# Minibinder variants against pyridoxal phosphate homeostasis protein

The target is pyridoxal phosphate homeostasis protein from a Bacillota bacterium.

Target sequence: MDSLQTNLIEIRRRIERAAQSAGRDPCDIRLIAVSKAASVDAIQTLIAAGHCDFGENRLPAGLKKLQAVEAEVRWHMIGRIQTNKIKYLPQFSLIHSLDRWPLAVALNEYALKKDLRFRCLVQVNIARDPNKAGILPGELPDFITSLSELNNLEIQGLMTIPALEADSQQTRSWYANLANQFAETGAGKLPGNVKMRWLSMGMSDDFELAVAAGANMVRVGSAIFSN

Starting binder: MYDYSRLRSFFVIFVDDDNVFGVPARRLDADGDRDRDGRDRDAYRVRFFYFTDDGVRRYNVRFSASFLNSLLNRHRRRR

The predicted pose of the binder on its target:
């Protein structure tokens, strides 16, 4: 058995155990293989093993990799998007990194011009770190309300990226806070183009904590692709 | 950090990744207008616009003073 296949099986087993410990159905949790450092061959190995969700951080490099793979899988844009690089996004299935209003407007304008819709998650700066991307938690209600003006976007939930240097107690608290905000937002009245379907949080070092808090998308790179 | 919420109206132009945006904003409490959910306190009516190669797109939005202030100061720090 290939080491990539072994790693994938192990990560899926860890997700399953975390979900079961939290009283959740493991089938409700989607694993995104973060392929930014992976070869085309490694990606194709995982596809052959039945994996269907891949995440890329940079444009146009992520688009070039998607095109070189030439397979019908779901590609996720999970890194910062420059507004002048939106032309590289139409082949992505979900944009996780909608982190500011000017980007939302630019995405909508491009989608309107090209007669398409972008599916997005709103990236929240849950730590409130001024050096990090994302909408501040207190800004989220205004941001969501204003999305009713952007009819070529489909907003499907929230995303966050934890600080690398945070301890597990702090990370657990941030994931709980975002999960609470996700639930509160979903229980409220939403614009017709907004629903709280996906909560994307949790990465290689902490996805079990994120699953316990309520994540239904986790983003794992090095734990899958490393030797 | 500038506090735009002291102004009854203003117009800011900024660039984000080579795209030009305009933010003509007017405080709702100065006009007595209500926002879409019936609140007009500490909020701005914004005729936000975006310059493209093909012309200008406009979006009528209501932002709280704190959200608008955060947005504009974020872009001041980035220029």
């Amino acid at each position: 058995m290939d080491s990539l296949q072994t790693n994938l099986i192990e990560i899926r087993r860890r997700i399953e155990r975390a979900a079961q410990s939290a009283g959740r159905d493991p089938c409700d949790i989607r694993l995104i293989a973060v392929s930014k450092a992976a070869s085309v061959d490694a990606i194709q190995t995982l596809i052959a093993a039945g994996h269907c969700d891949f995440g890329e951080n940079r444009l146009p490099a992520g688009l070039k990799k998607l095109q070189a793979v030439e397979a019908e899988v779901r590609w996720h844009m999970i890194g910062r998007i420059q507004t002048n690089k939106i032309k590289y996004l139409p082949q992505f299935s979900l944009i996780h990194s909608l982190d500011r209003w000017p980007l939302a407007v630019a995405l909508n304008e491009y989608a309107l011009k090209k007669d398409l819709r972008f599916r997005c998650l709103v990236q929240v700066n849950i730590a409130r770190d001024p050096n990090k991307a994302g909408i501040l938690p207190g800004e989220l209600p205004d941001f969501i309300t204003s999305l009713s003006e952007l009819n070529n976007l489909e907003i499907q939930g929230l995303m966050t990226i934890p600080a690398l240097e945070a301890d597990s107690q702090q990370t657990r608290s941030w994931y709980a806070n975002l999960a609470n905000q996700f639930a509160e937002t979903g229980a409220g009245k939403l614009p017709g183009n907004v629903k709280m379907r996906w909560l994307s949080m949790g990465m290689s070092d902490d996805f079990e904590l994120a699953v316990a808090a309520g994540a239904n998308m986790v983003r794992v790179g090095s734990a899958i692709f490393s030797n | 950090m500038y506090d735009y919420s002291r102004l009854r109206s203003f117009f800011v132009i900024f660039v984000d990744d080579d795209n030009v945006f305009g933010v003509p904003a007017r405080r709702l409490d100065a006009d007595g207008d209500r926002d879409r959910d019936g609140r007009d306190r500490d909020a701005y009516r914004v005729r936000f616009f975006y310059f493209t190669d093909d012309g200008v797109r406009r979006y009528n939005v209501r932002f709280s003073a704190s959200f608008l202030n955060s947005l504009l100061n974020r872009h001041r720090r980035r220029r």

Every structure and outcome here comes from a computer prediction, not from an assay.

Variant 1. L71M alters a residue of the binder's helix that rests against target W101. The call on predicted binding is favorable, and this variant becomes the template, the design on which further mutations are made. M71 keeps the same partner, so contacts alone do not explain the gain; flexible methionine may fit the indole ring better.

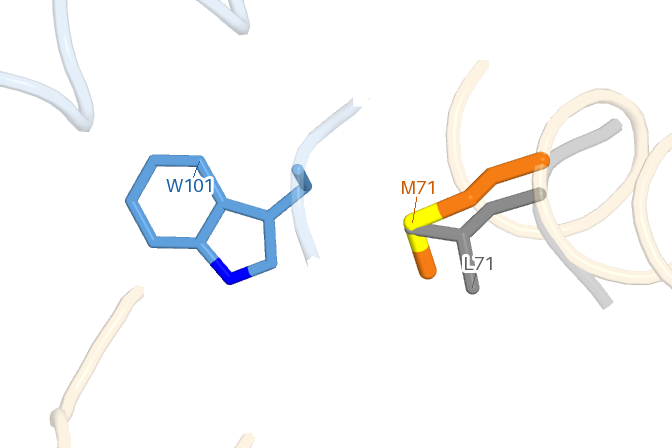
L71M beside target W101, with the old side chain gray, the new one orange and target residues blue. Dashes in these pictures mark polar contacts in a single prediction; the text follows the consensus of the predictions, so the two can differ.

Variant 2. R39L changes a binder loop residue with no persistent target contact. The substitution sharply reduces predicted affinity and is dropped. No reliable complex emerges. The contacts offer no explanation, though arginine may support the binder's own fold.

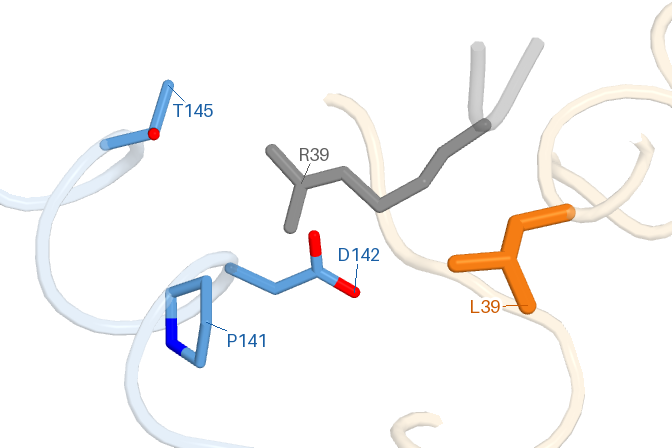
R39L with target P141, D142 and T145.

Variant 3. F48L replaces a ring on the binder's third strand that lies against target W101, P102 and V105. With leucine present, the modelled hold loosens greatly, and the template stays. The binder's placement becomes uncertain, perhaps because leucine cannot span this hydrophobic patch.

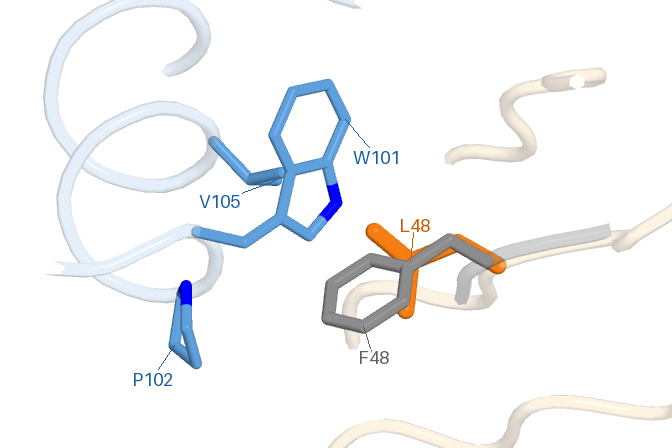
F48L with target W101, P102 and V105.

Variant 4. Y59L/R74F changes two binder residues. Y59, on the fourth strand, touches target V105 and L150 and hydrogen-bonds to N108, while helical R74 forms a salt bridge with target E139. One would expect this variant to bind far more weakly than the template, and it is discarded. No dependable pose is found. Neither replacement can make the original polar interaction, but their effects cannot be separated.

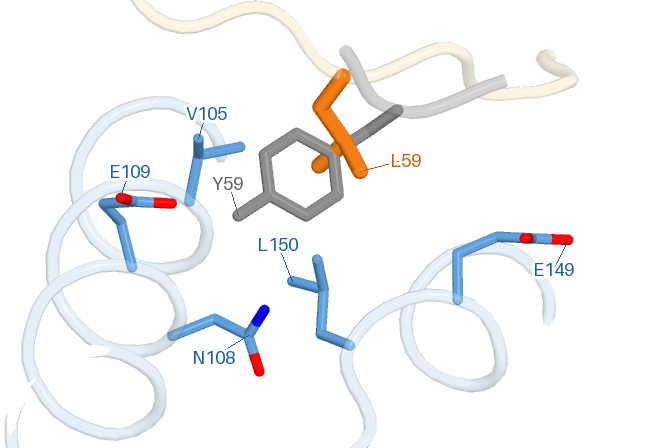
Y59L with target V105, N108, E109, E149 and L150.

Variant 5. R57K/F63M alters the binder's fourth strand, where R57 lies along target E109 in a salt bridge and F63 meets target W101 and S146. The computed verdict on binding is unfavorable, so neither mutation is kept. The docking is unresolved. Charge and hydrophobicity are preserved, suggesting that shape matters at one or both positions.

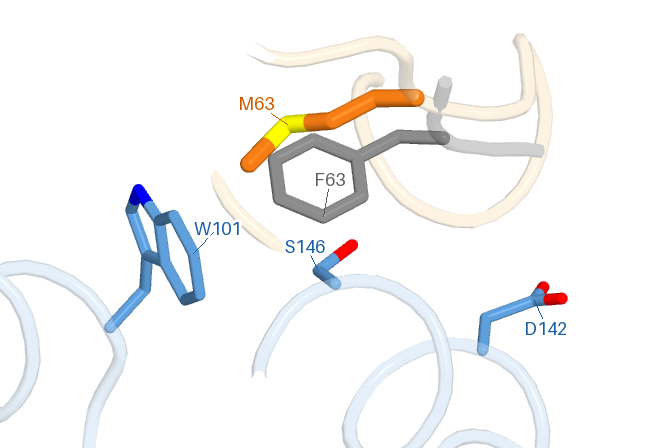
F63M with target W101, D142 and S146.

Variant 6. F67M replaces a ring on the binder's helix that contacts target E139, D142 and F143. The substitution lowers predicted affinity and is set aside. M67 retains E139 and F143 but loses D142. Elsewhere, binder F21 gains target V105, while the R74 salt bridge to target E139 and the D17 backbone hydrogen bond to target N84 disappear. The rigid ring may help seat the helix.

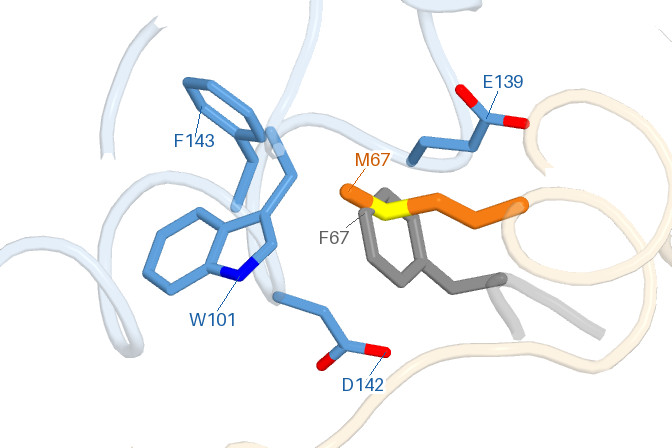
F67M with target W101, E139, D142 and F143.

Variant 7. R62E reverses a charge on the binder's fourth strand, at a residue that only grazes target S146. With it, the predicted grip slackens greatly, and the template is unchanged. The complex has no trustworthy arrangement. So marginal a contact explains little, but repulsion from target D142 and E149, which flank S146, is possible.

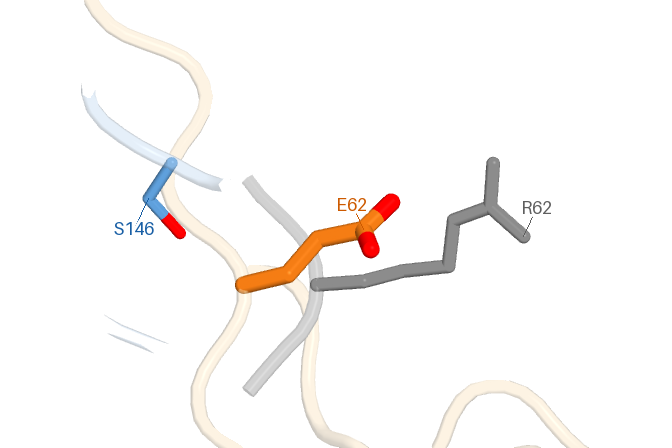
R62E overlaid on the earlier design's pose, with target S146.

Variant 8. N19E changes a residue on the binder's second strand that hydrogen-bonds to target T83. This variant is expected to bind more tightly and becomes the template. E19 trades that bond for packing against T83 and N84. Binder M71 gains target P102, F67 shifts from target D142 to W101, and S64 loses its hydrogen bonds to D142. The longer side chain may cover the target loop better.

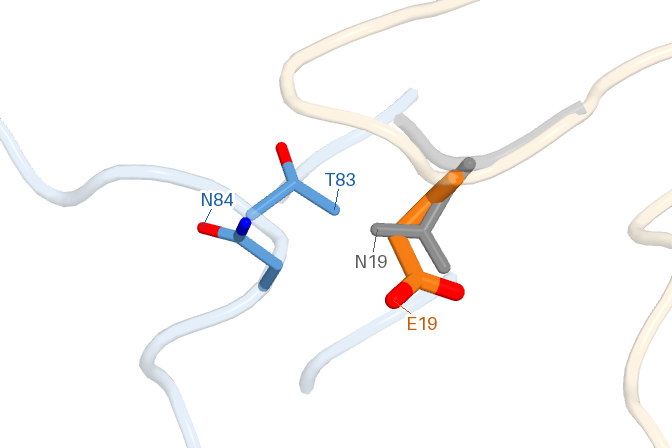
N19E with target T83 and N84.

Variant 9. F48Y/D54Y adds a hydroxyl to the binder ring facing target W101, P102 and V105, and replaces the loop aspartate paired with target K113. The prediction for binding is strongly unfavorable, and the pair is dropped. No convincing complex forms. A buried hydroxyl, the missing salt bridge or both could be responsible.

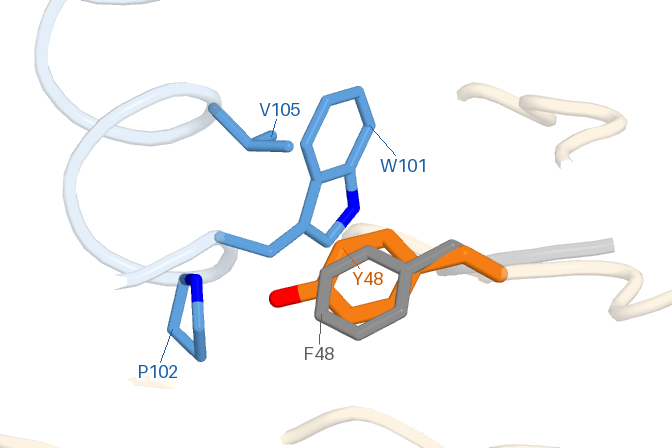
F48Y with target W101, P102 and V105.

Variant 10. F14L shrinks a residue on the binder's first strand that sits against target P102. The substitution enhances predicted affinity and joins the template. L14 still meets P102. Binder D16 now packs against target R100, F21 touches target V105, and S64 regains a backbone hydrogen bond to target D142. Lost are the links from binder D16, D18 and F67 to target R80, N84 and W101, respectively. A smaller hydrophobic group may let its neighbors settle closer.

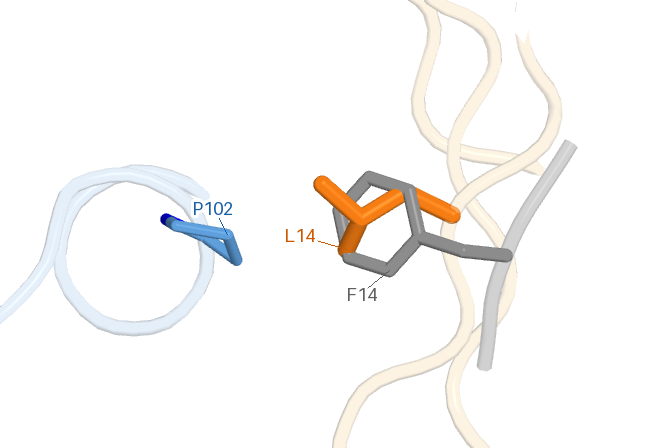
F14L with target P102.

Variant 11. D18E lengthens a binder loop residue that now just brushes target N84. Given this change, the computed hold weakens drastically, and D18 stays. The binding mode is left undetermined. Contacts do not account for this; the short aspartate may stabilize the turn between the first two strands.

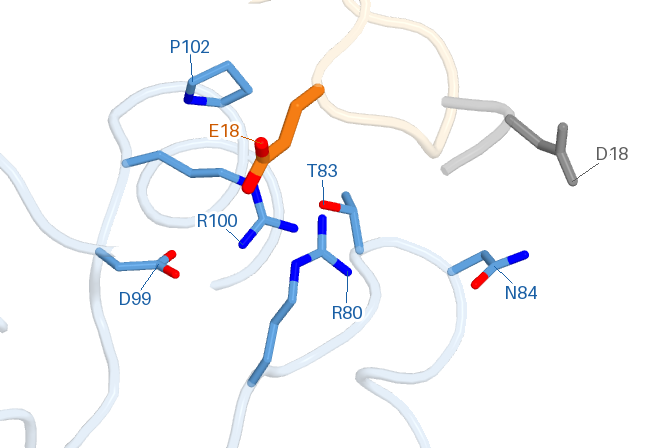
D18E overlaid on the earlier design's pose, with target R80, T83, N84, D99, R100 and P102.

Variant 12. D16Y replaces a residue on the binder's first strand that hydrogen-bonds to target T83, touches R100 and P102, and forms a salt bridge with R100. One would expect much weaker binding than the template's, so it is not retained. No reliable placement is obtained. Tyrosine removes the charge facing R100 and is probably too bulky here.

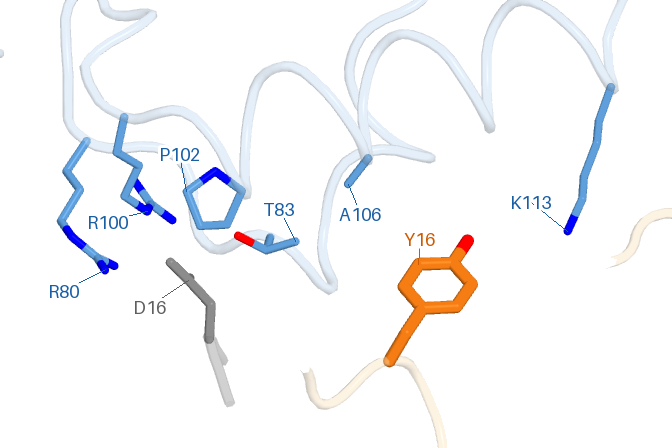
D16Y overlaid on the earlier design's pose, with target R80, T83, R100, P102, A106 and K113.

Variant 13. E19D/R57A shortens the binder residue lying against target T83 and N84 and truncates the arginine paired with target E109. The call on modelled binding is strongly unfavorable, and both are discarded. The pose is uncertain. Reduced reach at 19 and the lost salt bridge are both plausible causes. Like variant 5, this pair does not isolate R57.

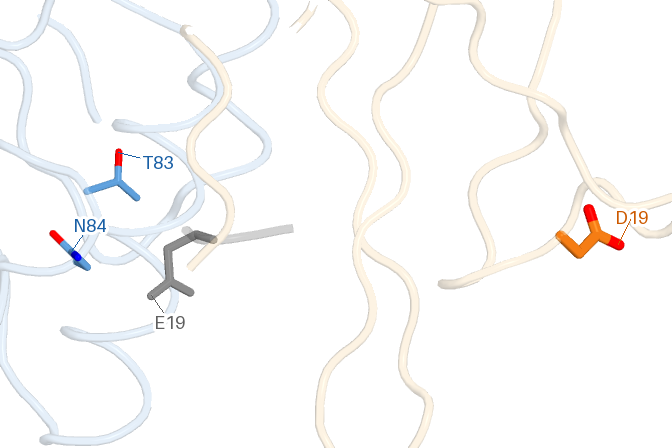
E19D overlaid on the earlier design's pose, with target T83 and N84.

Variant 14. F48M puts a flexible chain in place of the binder ring covering target W101, P102 and V105. Predicted affinity falls steeply, and the template stands. M48 reaches only W101, and binder S64 loses its backbone hydrogen bond to target D142. Together with F48L, this suggests that the patch needs the breadth of a ring as well as hydrophobicity.

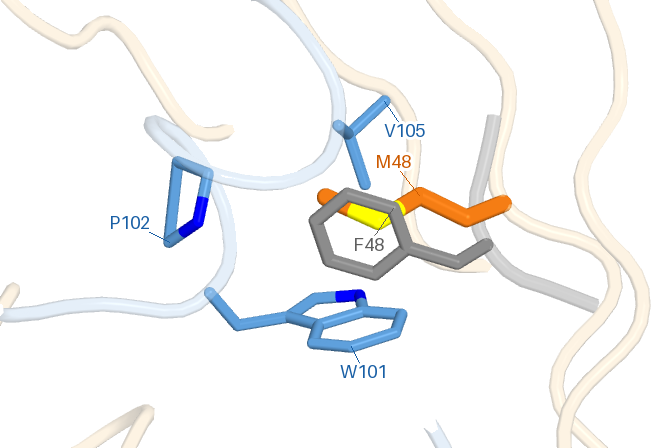
F48M with target W101, P102 and V105.

Variant 15. F21Q puts an amide on the binder's second strand, where phenylalanine contacts target P102 and V105. With glutamine there, the predicted hold is much looser, so F21 remains. No well-defined complex results. Proline and valine side chains offer no hydrogen-bond partners, which probably makes a polar group costly to bury.

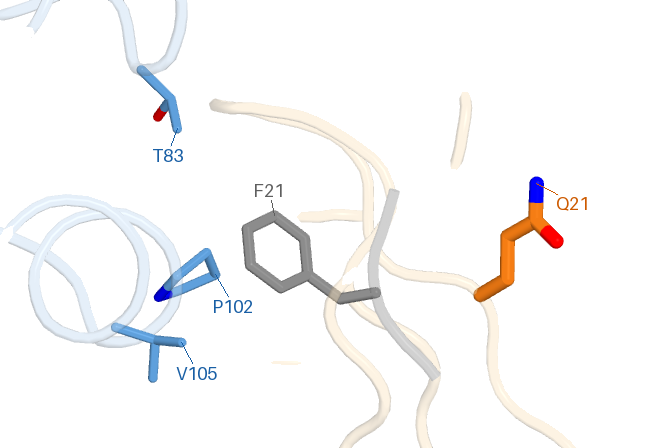
F21Q overlaid on the earlier design's pose, with target T83, P102 and V105.

Variant 16. L14E introduces a charge at the binder position touching target P102. This variant is expected to bind far more weakly and is dropped. Its docking cannot be established. Both phenylalanine and leucine are accommodated here, so the likely problem is a carboxylate against the nonpolar proline ring.

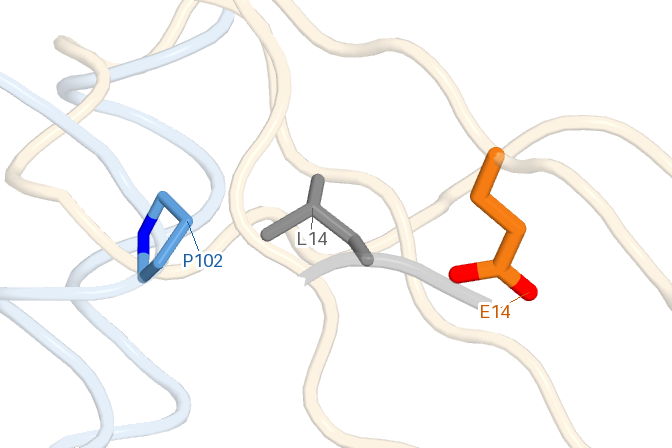
L14E overlaid on the earlier design's pose, with target P102.

Variant 17. S70R/H75Y changes the binder's helix, where S70 hydrogen-bonds to target E139 and H75 lightly touches target P102. The computed effect on binding is favorable, and both mutations are kept. R70 forms a salt bridge with E139, lies against it and L136, and hydrogen-bonds to the backbone of target G134. Y75 only skims target R100 and P102, and binder S64 loses its hydrogen bonds to target D142. Arginine's reach and charge offer a plausible explanation, but neither mutation is tested alone.

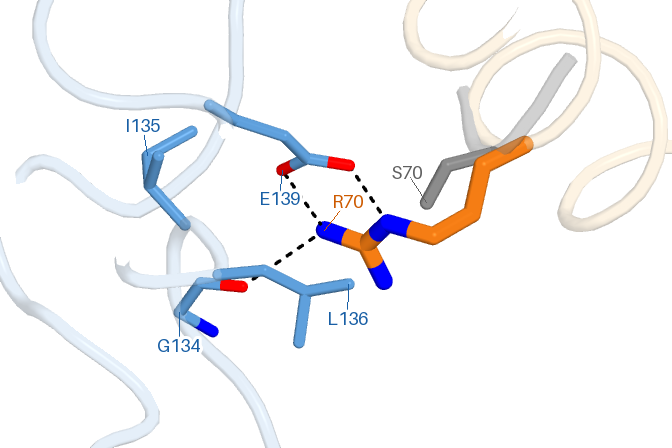
S70R with target G134, I135, L136 and E139.

The best design is variant 17, which carries F14L/N19E/S70R/L71M/H75Y. It has a confidently modelled interface and is predicted to bind far better than the starting binder.

Final binder: MYDYSRLRSFFVILVDDDEVFGVPARRLDADGDRDRDGRDRDAYRVRFFYFTDDGVRRYNVRFSASFLNRMLNRYRRRR

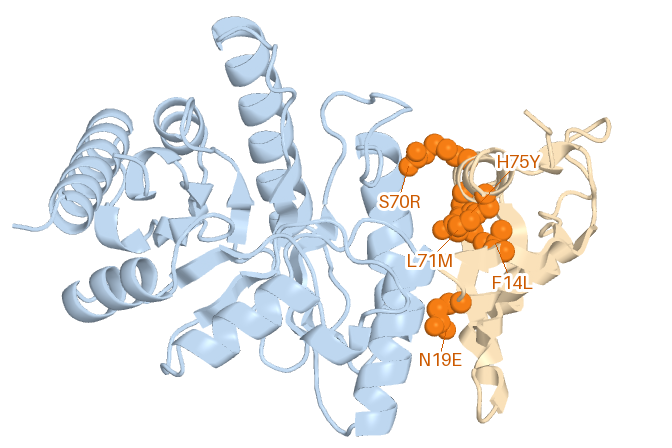
The whole final complex, with the target pale blue, the binder pale orange and side chains that differ from the start as orange spheres.

The predictions favor a nonpolar cover over target W101, P102 and V105: phenylalanine at binder positions 21 and 48, leucine at 14 and methionine at 71. Binder F67 is preferred to methionine beside target E139 and F143. Y50, Y59, V61 and F63 extend the covered surface, though none is tested alone.

Around this core, the models favor matching polarity and reach. Binder D16 and D17 face target R100, D17 also pairs with R80, and E19 lies along target T83 and N84. Binder D54, R57 and R70 pair with target K113, E109 and E139, respectively, although their individual contributions are not isolated.

The predictions argue against polar replacements at binder positions 14 and 21, leucine or methionine at 48, and a bulky neutral ring at 16. They also disfavor D18E, R39L and R62E, so a position with little target contact is not necessarily free to change.